The target is HpaR, the homoprotocatechuate degradation operon regulator from Gammaproteobacteria.

Target sequence: MLKPRPSLTLTLLQAREAAMGFFRPLLNEHGLTEQQWRIIRILWQRGEMESHQLAKQACILKPSMTGVLSRMERDGYVQRWKTPKDQRRVYVSLTDRGRACFESMATGMETNYQRIQEQFGEEKLKTLIALLEELKQVRPGSEDDDEERLVYPDRDDS

Starting minibinder sequence: MSPEDRLIQALEHLRDAQEEHAHVLRQRAEKGPGNEAINKSIRDTRAEVKQAERDVAKALRAQ

Folding the sequences together gives this model.
Amino acid sequence: MLKPRPSLTLTLLQAREAAMGFFRPLLNEHGLTEQQWRIIRILWQRGEMESHQLAKQACILKPSMTGVLSRMERDGYVQRWKTPKDQRRVYVSLTDRGRACFESMATGMETNYQRIQEQFGEEKLKTLIALLEELKQVRPGSEDDDEERLVYPDRDDS
Amino acid sequence: MSPEDRLIQALEHLRDAQEEHAHVLRQRAEKGPGNEAINKSIRDTRAEVKQAERDVAKALRAQ
């Protein structure tokens, strides 16, 4: 009788790890971490972005973001600059190498999605993605305490 | 945020930090030990791993 519900967040973590098993080998082959790939993908899709917005969308902690961007800039994937009107804001864009990196991986990434689709089911995967997009919109309400604690930068799953 | 959610977030941070550290170690293996920018990155990522380990320990105590 006293059986708890499955943990939503632990289940999502386990599912995420299963999916990443298909993608990590490709990332390792290209010398990228998952965080670096998330940055490359977002910048490729959205163009240049302010660094704090990028950290939020990439689900990267703000203290970690500076180091990740510094290493990516050293490796030639991104460039950073400040605008004259607001020297506190750092903007980030892909270099030609960063764009080429995304483009060189795109086919392999699609192949990995197809491998997941073959095992899981095309319609089930489509439904799952739609449900996850809906889940991303759920909020804990207007309660203040969720925004004031140690969380990943501006993740919406809190 | 629930104590369970804080622990999960801390574990995710630890995994990411460990991946970044492993990546820089591979770069040193490829480029040799004399590259100061890579050596700095090794120190920085090692420190981040240690911080993430402390964050996990803190989250465990809150359970």
């Amino acid at each position: 009788m006293l059986k708890p519900r499955p943990s939503l967040t632990l289940t999502l973590l386990q599912a995420r790890e299963a999916a990443m098993g298909f993608f990590r080998p490709l990332l390792n082959e290209h010398g990228l971490t998952e965080q670096q790939w998330r940055i490359i993908r977002i910048l490729w899709q959205r163009g240049e972005m302010e660094s704090h917005q990028l950290a939020k969308q990439a689900c990267i902690l703000k203290p970690s973001m500076t180091g990740v961007l510094s290493r990516m800039e050293r490796d030639g994937y991104v460039q950073r600059w400040k605008t004259p009107k607001d020297q506190r804001r750092v903007y980030v864009s892909l270099t030609d190498r960063g764009r080429a990196c995304f483009e060189s991986m795109a086919t392999g990434m699609e192949t990995n999605y197809q491998r997941i689709q073959e095992q899981f089911g095309e319609e089930k995967l489509k439904t799952l993605i739609a449900l996850l997009e809906e889940l991303k919109q759920v909020r804990p309400g207007s309660e203040d305490d969720d925004e004031e604690r140690l969380v990943y930068p501006d993740r919406d799953d809190s | 945020m629930s104590p369970e959610d804080r622990l999960i977030q801390a574990l995710e941070h630890l995994r990411d930090a460990q991946e970044e550290h492993a990546h820089v170690l591979r770069q040193r293996a490829e480029k040799g030990p004399g590259n100061e920018a890579i050596n700095k990155s090794i120190r920085d990522t090692r420190a981040e791993v240690k911080q993430a380990e402390r964050d996990v320990a803190k989250a465990l105590r809150a359970q």

Every structure and binding outcome here comes from computation, and none has been measured.

Would V24W+A37Y hurt the binder's grip on the target, relative to its parent, the best design so far?

Prediction: Yes, it would greatly weaken binding. In the parent, binder V24 on helix 1 grazes target R71, and binder A37 on helix 2 grazes target R74. The candidate has no reliable docked structure. Large aromatic rings may not fit beside these arginines, though either mutation could be responsible.

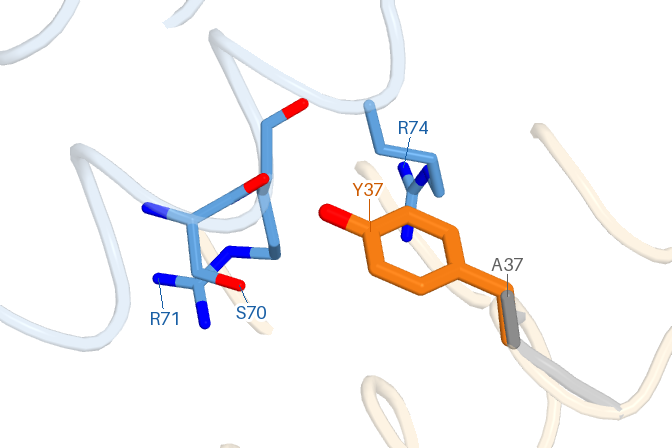
A37Y overlaid on the parent's pose near target S70, R71 and R74, with the old side chain gray, the new one orange and target residues blue. Only one of the repeated predictions is pictured each time, with dashes for its possible hydrogen bonds; the text goes by what most predictions agree on, which may be fewer bonds.

Does H13Q+K58E give better affinity than the parent has?

Prediction: No, about equal affinity. Glutamine at binder position 13 rests against target L61 as histidine does, and position 58 makes no lasting target contact with either charge. Elsewhere, binder E48 loses its hydrogen bond to target S64, while binder D5 settles against target T9. The starting design remains the parent.

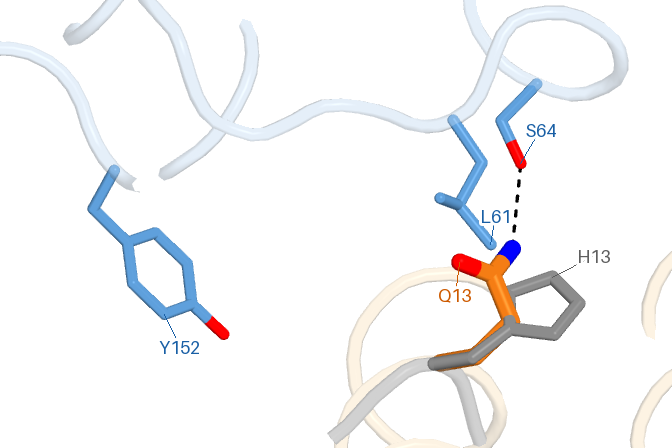
H13Q beside target L61, S64 and Y152.

Is complex formation favoured or disfavoured by R6K+Q27H?

Prediction: Disfavoured. Binder R6 has no regular partner on the target, but Q27 hydrogen-bonds to target R74 and D75. The candidate cannot be placed with confidence. A glutamine amide can donate and accept hydrogen bonds at once, and a stiffer histidine may fail to reach both partners.

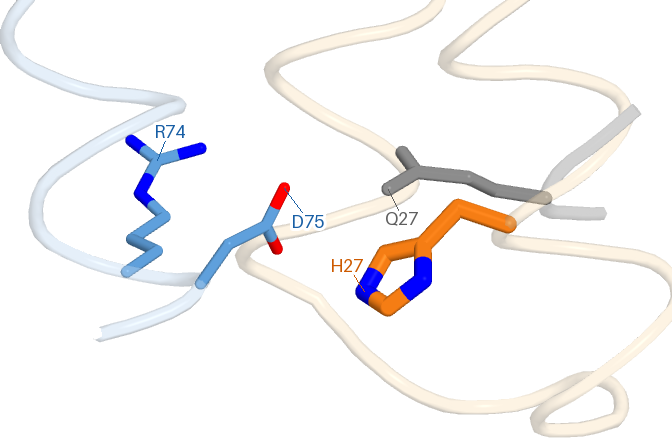
Q27H beside target R74 and D75.

Does the H13I+V24W candidate hold onto the target as well as its parent?

Prediction: No, it holds on less well. Binder H13 normally lies against target L61, and V24 just reaches target R71; the candidate's placement is uncertain. Both candidates with W24 fare poorly, which suggests crowding there, but branched isoleucine at 13 may also contribute.

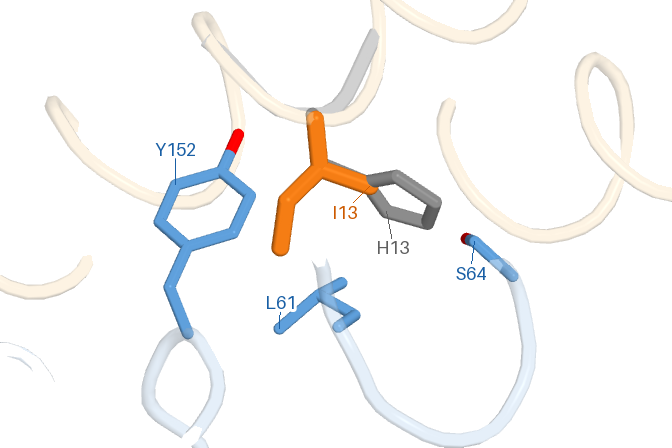
H13I overlaid on the parent's pose near target L61, S64 and Y152.

Would E19N+E20H hurt the binder's grip?

Prediction: Yes, severely. Both binder glutamates sit against target T33. E19 also hydrogen-bonds to the backbone of target E34, while E20 hydrogen-bonds to T33 and forms a salt bridge with target R71. No convincing complex emerges, probably because the shorter, largely neutral replacements cannot sustain this network.

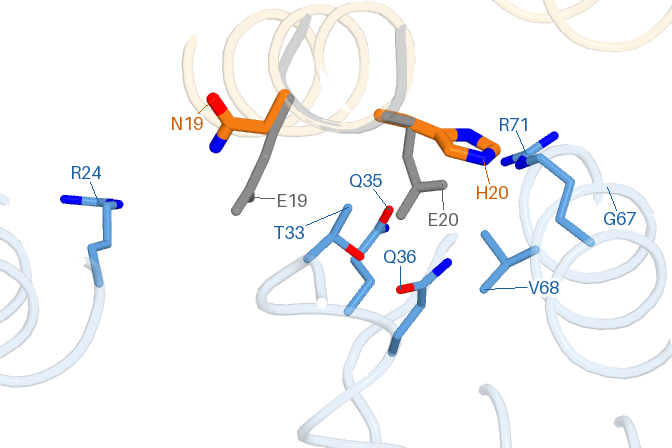
E19N+E20H overlaid on the parent's pose near target T33, Q35 and R71.

Does R15E+D16M improve on the parent's affinity?

Prediction: No, far poorer affinity. Binder R15 forms a salt bridge with target E17, despite nearby target R16 and R24, and binder D16 touches target Q35 close to acidic E34. The candidate finds no dependable binding mode. Glutamate at 15 could repel target E17, although methionine's share is unknown.

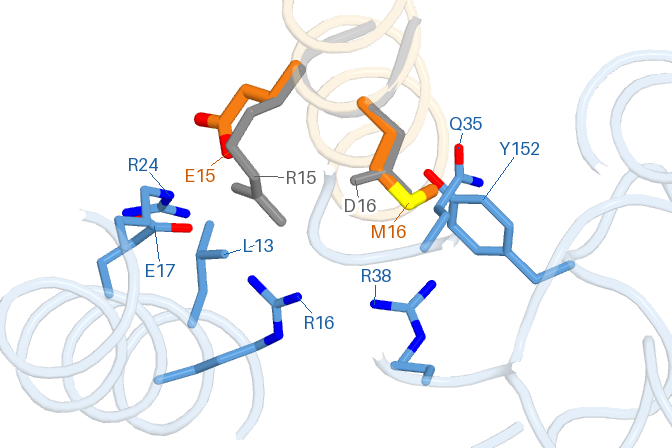
R15E+D16M overlaid on the parent's pose near target E17, R24 and Q35.

Is complex formation favoured or disfavoured by R6F+I8V+E12Q+D16L?

Prediction: Favoured, and this candidate becomes the parent. Binder L16 nestles against target E34 and Q35, removing an acid from beside an acid. V8 fits against target T9 and L13, which isoleucine only brushes. Q12 touches the target more lightly than E12, and position 6 stays out of contact. Binder E20 also gains a hydrogen bond to target Q35. Closer packing may help, but no single mutation can take the credit.

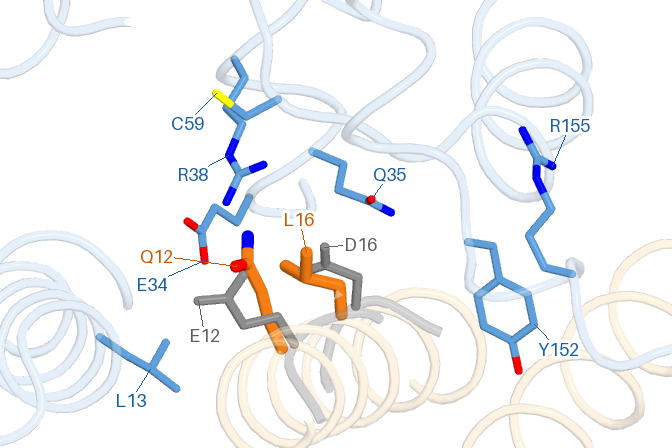
D16L+E12Q beside target L13, E34, Q35 and R38.

Does the H13Y+Q27T candidate hold on as well as this parent?

Prediction: No, it holds on less well. Binder Y13 keeps the contact with target L61 and adds target L150, but T27 loses the hydrogen bonds to target R74 and D75. Threonine is probably too short. Together with the Q27H candidate, this points to glutamine's reach being useful.

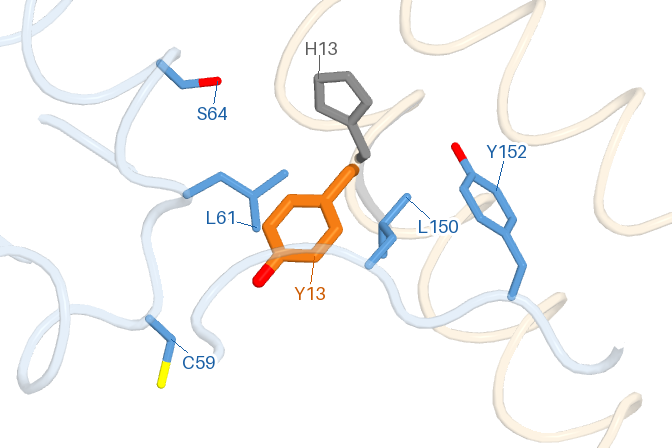
H13Y beside target L61, L150 and Y152.

Would E20L+Q51L hurt the binder's grip?

Prediction: Yes, it would weaken binding sharply. Binder Q51 makes no persistent target contact, whereas E20 links target T33, Q35 and R71. The candidate has no trustworthy pose. Leucine offers neither hydrogen bonds nor charge, making position 20 the likelier cause.

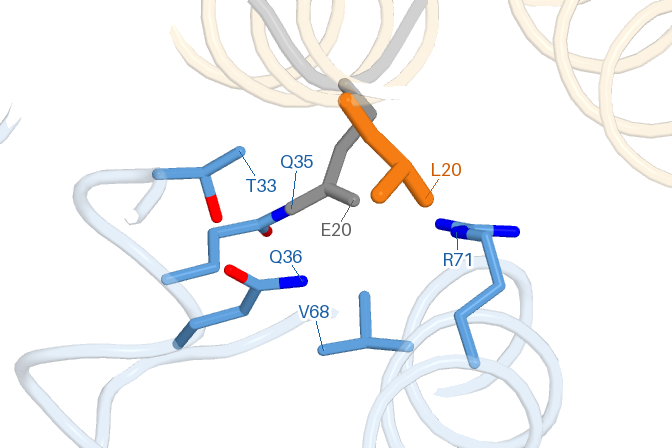
E20L overlaid on the parent's pose near target T33, Q35 and R71.

Does F6Y+E20D give better affinity than the parent has?

Prediction: No, much poorer affinity. Binder F6 lacks a steady partner, so suspicion again falls on position 20. Aspartate keeps the negative charge but is one methylene shorter, and docking becomes unreliable. Bridging target T33, Q35 and R71 seems to need length as well as charge.

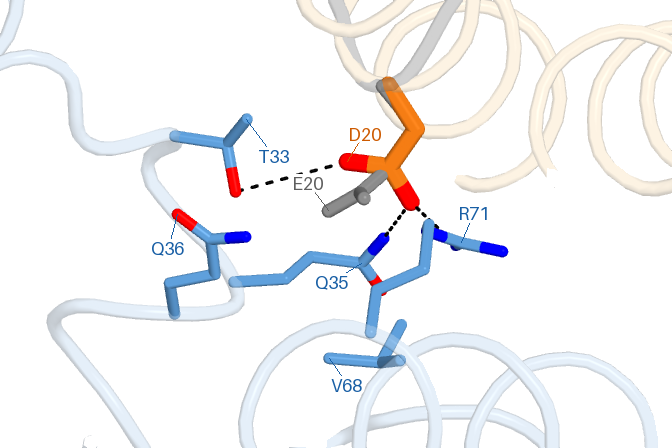
E20D beside target T33, Q35 and R71.

Is complex formation favoured or disfavoured by R15G+L16D+R46K+R54K?

Prediction: Neither; formation is essentially unaffected, and the parent stays. Binder G15 gives up the salt bridge to target E17 but also removes a positive charge from beside target R24, effects that may cancel. D16 still touches target Q35 while bringing an acid back near target E34. Positions 46 and 54 on helix 2 remain uninvolved.

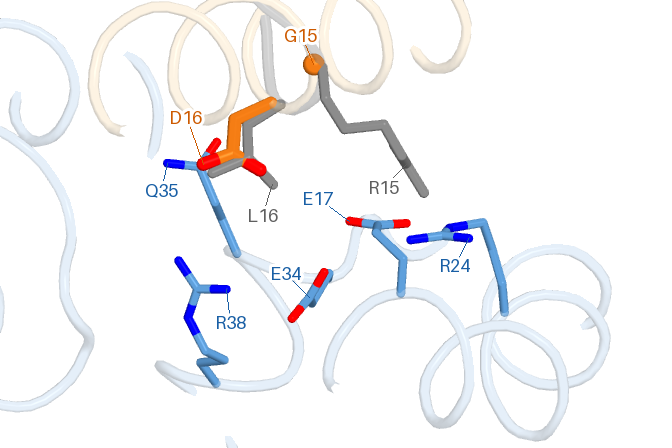
L16D+R15G beside target E17, R24, E34 and Q35.

Does the Q9F+H23N candidate hold on as well as its parent?

Prediction: Yes, and even better, so both mutations are kept. Binder Q9 touches only target L61, whereas F9 also lies against target V151, Y152 and P153. N23 stays against target T33 but loses histidine's hydrogen bond to the target G31 backbone. An aromatic ring covering hydrophobic surface is a plausible source of the gain, though F9 is not tested alone.

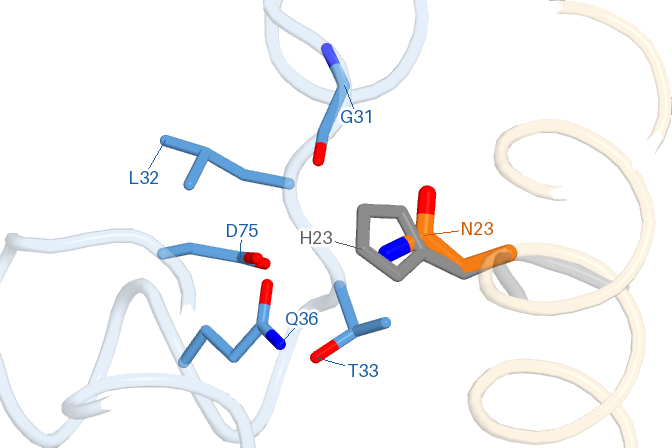
H23N beside target G31, L32 and T33.

Would L16V+S41R hurt the binder's grip?

Prediction: Yes, greatly. Binder L16 rests on target E34 and Q35, while S41 on helix 2 fits against target R71 and hydrogen-bonds to target R74. The candidate has no well-defined placement. An arginine beside those arginines probably brings crowding and repulsion, and valine, a poorer helix former than leucine, may add to the cost.

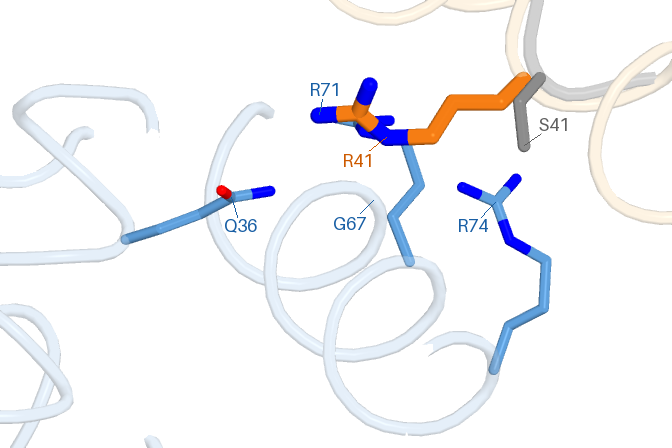
S41R overlaid on the parent's pose near target R71 and R74.

Does R15G+L16D give better affinity than the current parent has?

Prediction: No, about equal affinity, so neither is kept. Again binder G15 loses target E17, D16 touches target Q35 near E34, and binder E20 loses its hydrogen bond to Q35. Since this pair is tolerated, the earlier R15E+D16M result probably reflects what is introduced more than the loss of arginine.

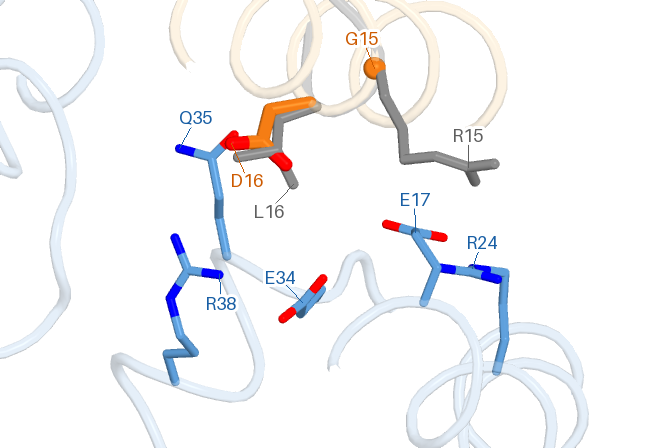
L16D+R15G beside target E17, R24, E34 and Q35.

Is complex formation favoured or disfavoured by F9W+Q12M+N23L+E48H?

Prediction: Strongly disfavoured. In the parent, binder F9 covers the patch around target L61 and Y152, Q12 touches target L13, N23 touches target T33, and E48 hydrogen-bonds to target S64. With all these sites changed and no credible complex to inspect, the contacts cannot identify the cause.

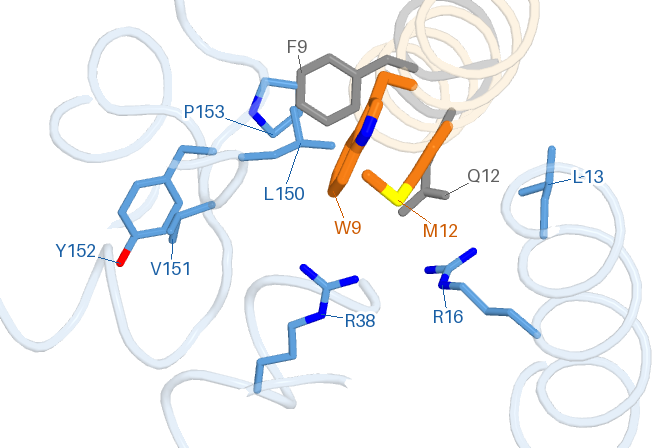
F9W+Q12M overlaid on the parent's pose near target L13, Y152 and P153.

Does the E4S+V8A+A37L+T45K candidate hold on as well as its parent?

Prediction: No, it holds on far less well, and in a different pose. Binder S4 loses the hydrogen bond to target S7, and A8 loses target L10 and L13. L37 leaves target R74 for E29, H30 and G31, while K45 leaves target R71 for N28, L32 and T33. Lost packing on helix 1 and added bulk and charge on helix 2 could both drive the shift.

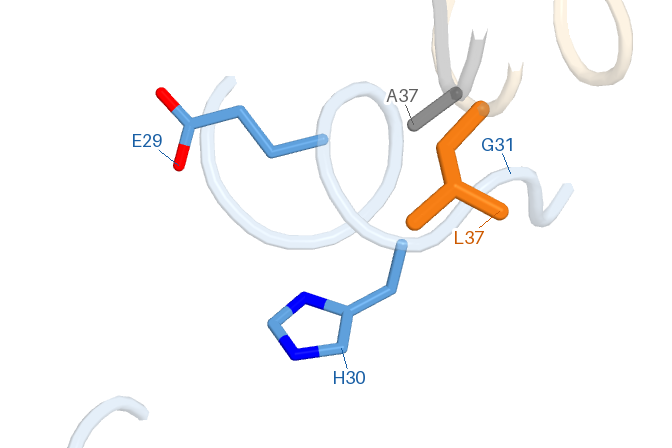
A37L near target E29, H30 and G31, with the old binder overlaid on the new pose.

Would E4D+D5E+E19D+E20I hurt the binder's grip?

Prediction: Yes, it would weaken binding greatly. Binder E4 and D5 hydrogen-bond to target S7 and T9, and E19 and E20 engage the region around target T33. The candidate's docking is unresolved. Three swaps preserve charge but alter reach, and isoleucine cannot pair with target R71. Every candidate replacing E20 fares much worse, though always alongside other mutations.

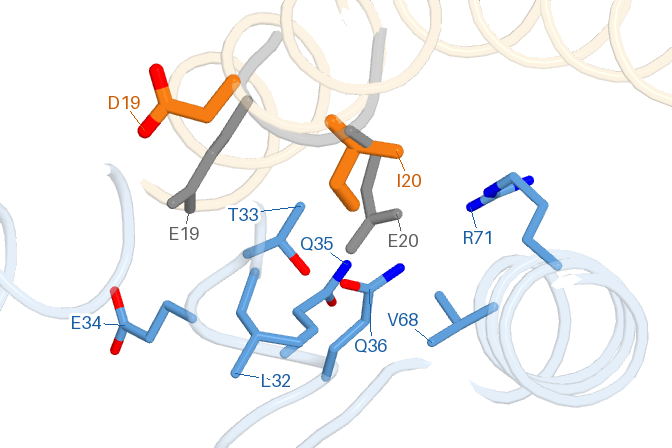
E20I+E19D overlaid on the parent's pose near target T33, E34 and R71.

Does R28Q+L60Q give better affinity than the parent has?

Prediction: Yes, better affinity, and this candidate becomes the parent. Neither binder position, 28 on helix 1 or 60 on helix 2, makes a lasting target contact before or after. The contacts do not explain the gain.

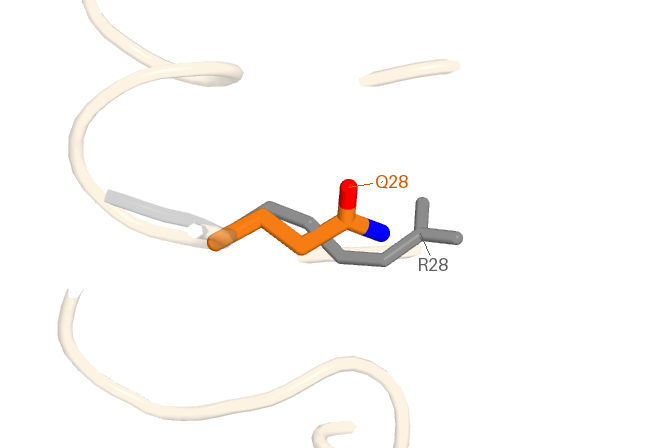
R28Q, with no target residue close enough to be drawn.

Is complex formation favoured or disfavoured by R15G+N23H?

Prediction: Neither; formation is about the same, and the parent stays. Binder G15 gives up target E17, while H23 keeps target T33 and regains the hydrogen bond to the target G31 backbone. Both positions appear to allow some latitude.

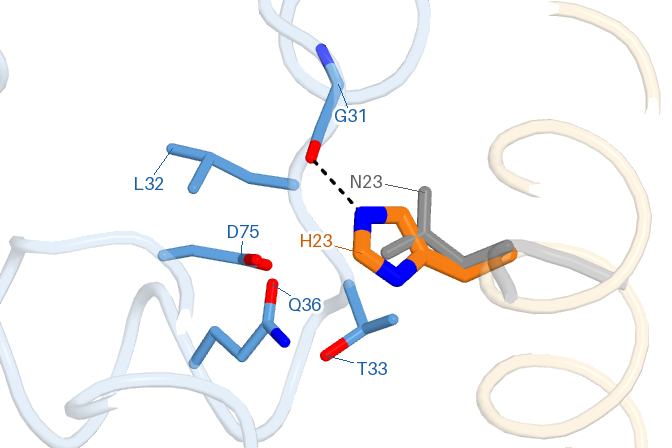
N23H beside target G31, L32 and T33.

The best design overall carries R6F+I8V+Q9F+E12Q+D16L+H23N+R28Q+L60Q. It has a confidently modelled interface and is predicted to bind far better than the starting design.

Final sequence: MSPEDFLVFALQHLRLAQEEHANVLRQQAEKGPGNEAINKSIRDTRAEVKQAERDVAKAQRAQ

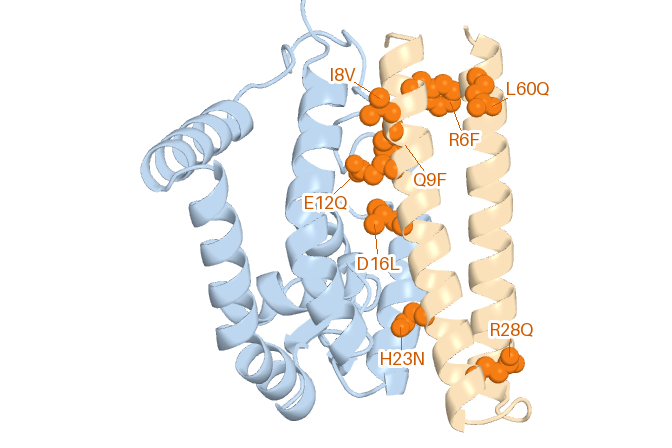
The final complex, with the target pale blue, the binder pale orange and side chains that differ from the start as orange spheres.

Against HpaR, the predictions favour a polar core on binder helix 1. E20 supplies a full-length acidic side chain to target T33, Q35 and R71, E19 reaches the target E34 backbone, and Q27 offers a long amide to target R74 and D75. Hydrophobic contacts come from binder V8 against target L10 and L13, and F9 against target L61, although F9's contacts with target V151 to P153 do not persist in the final model.

On helix 2, the predictions favour small, uncharged residues at 37, 41 and 45, facing target R71 and R74. Binder position 13 tolerates histidine or glutamine, 23 histidine or asparagine, and R15+L16 can give way to glycine and aspartate. They argue against shortening or neutralising E20, shortening Q27, placing an acid at 15, and bringing bulk or positive charge up to target R71 and R74, with the caution that each of these lessons rests on mutations made in combination.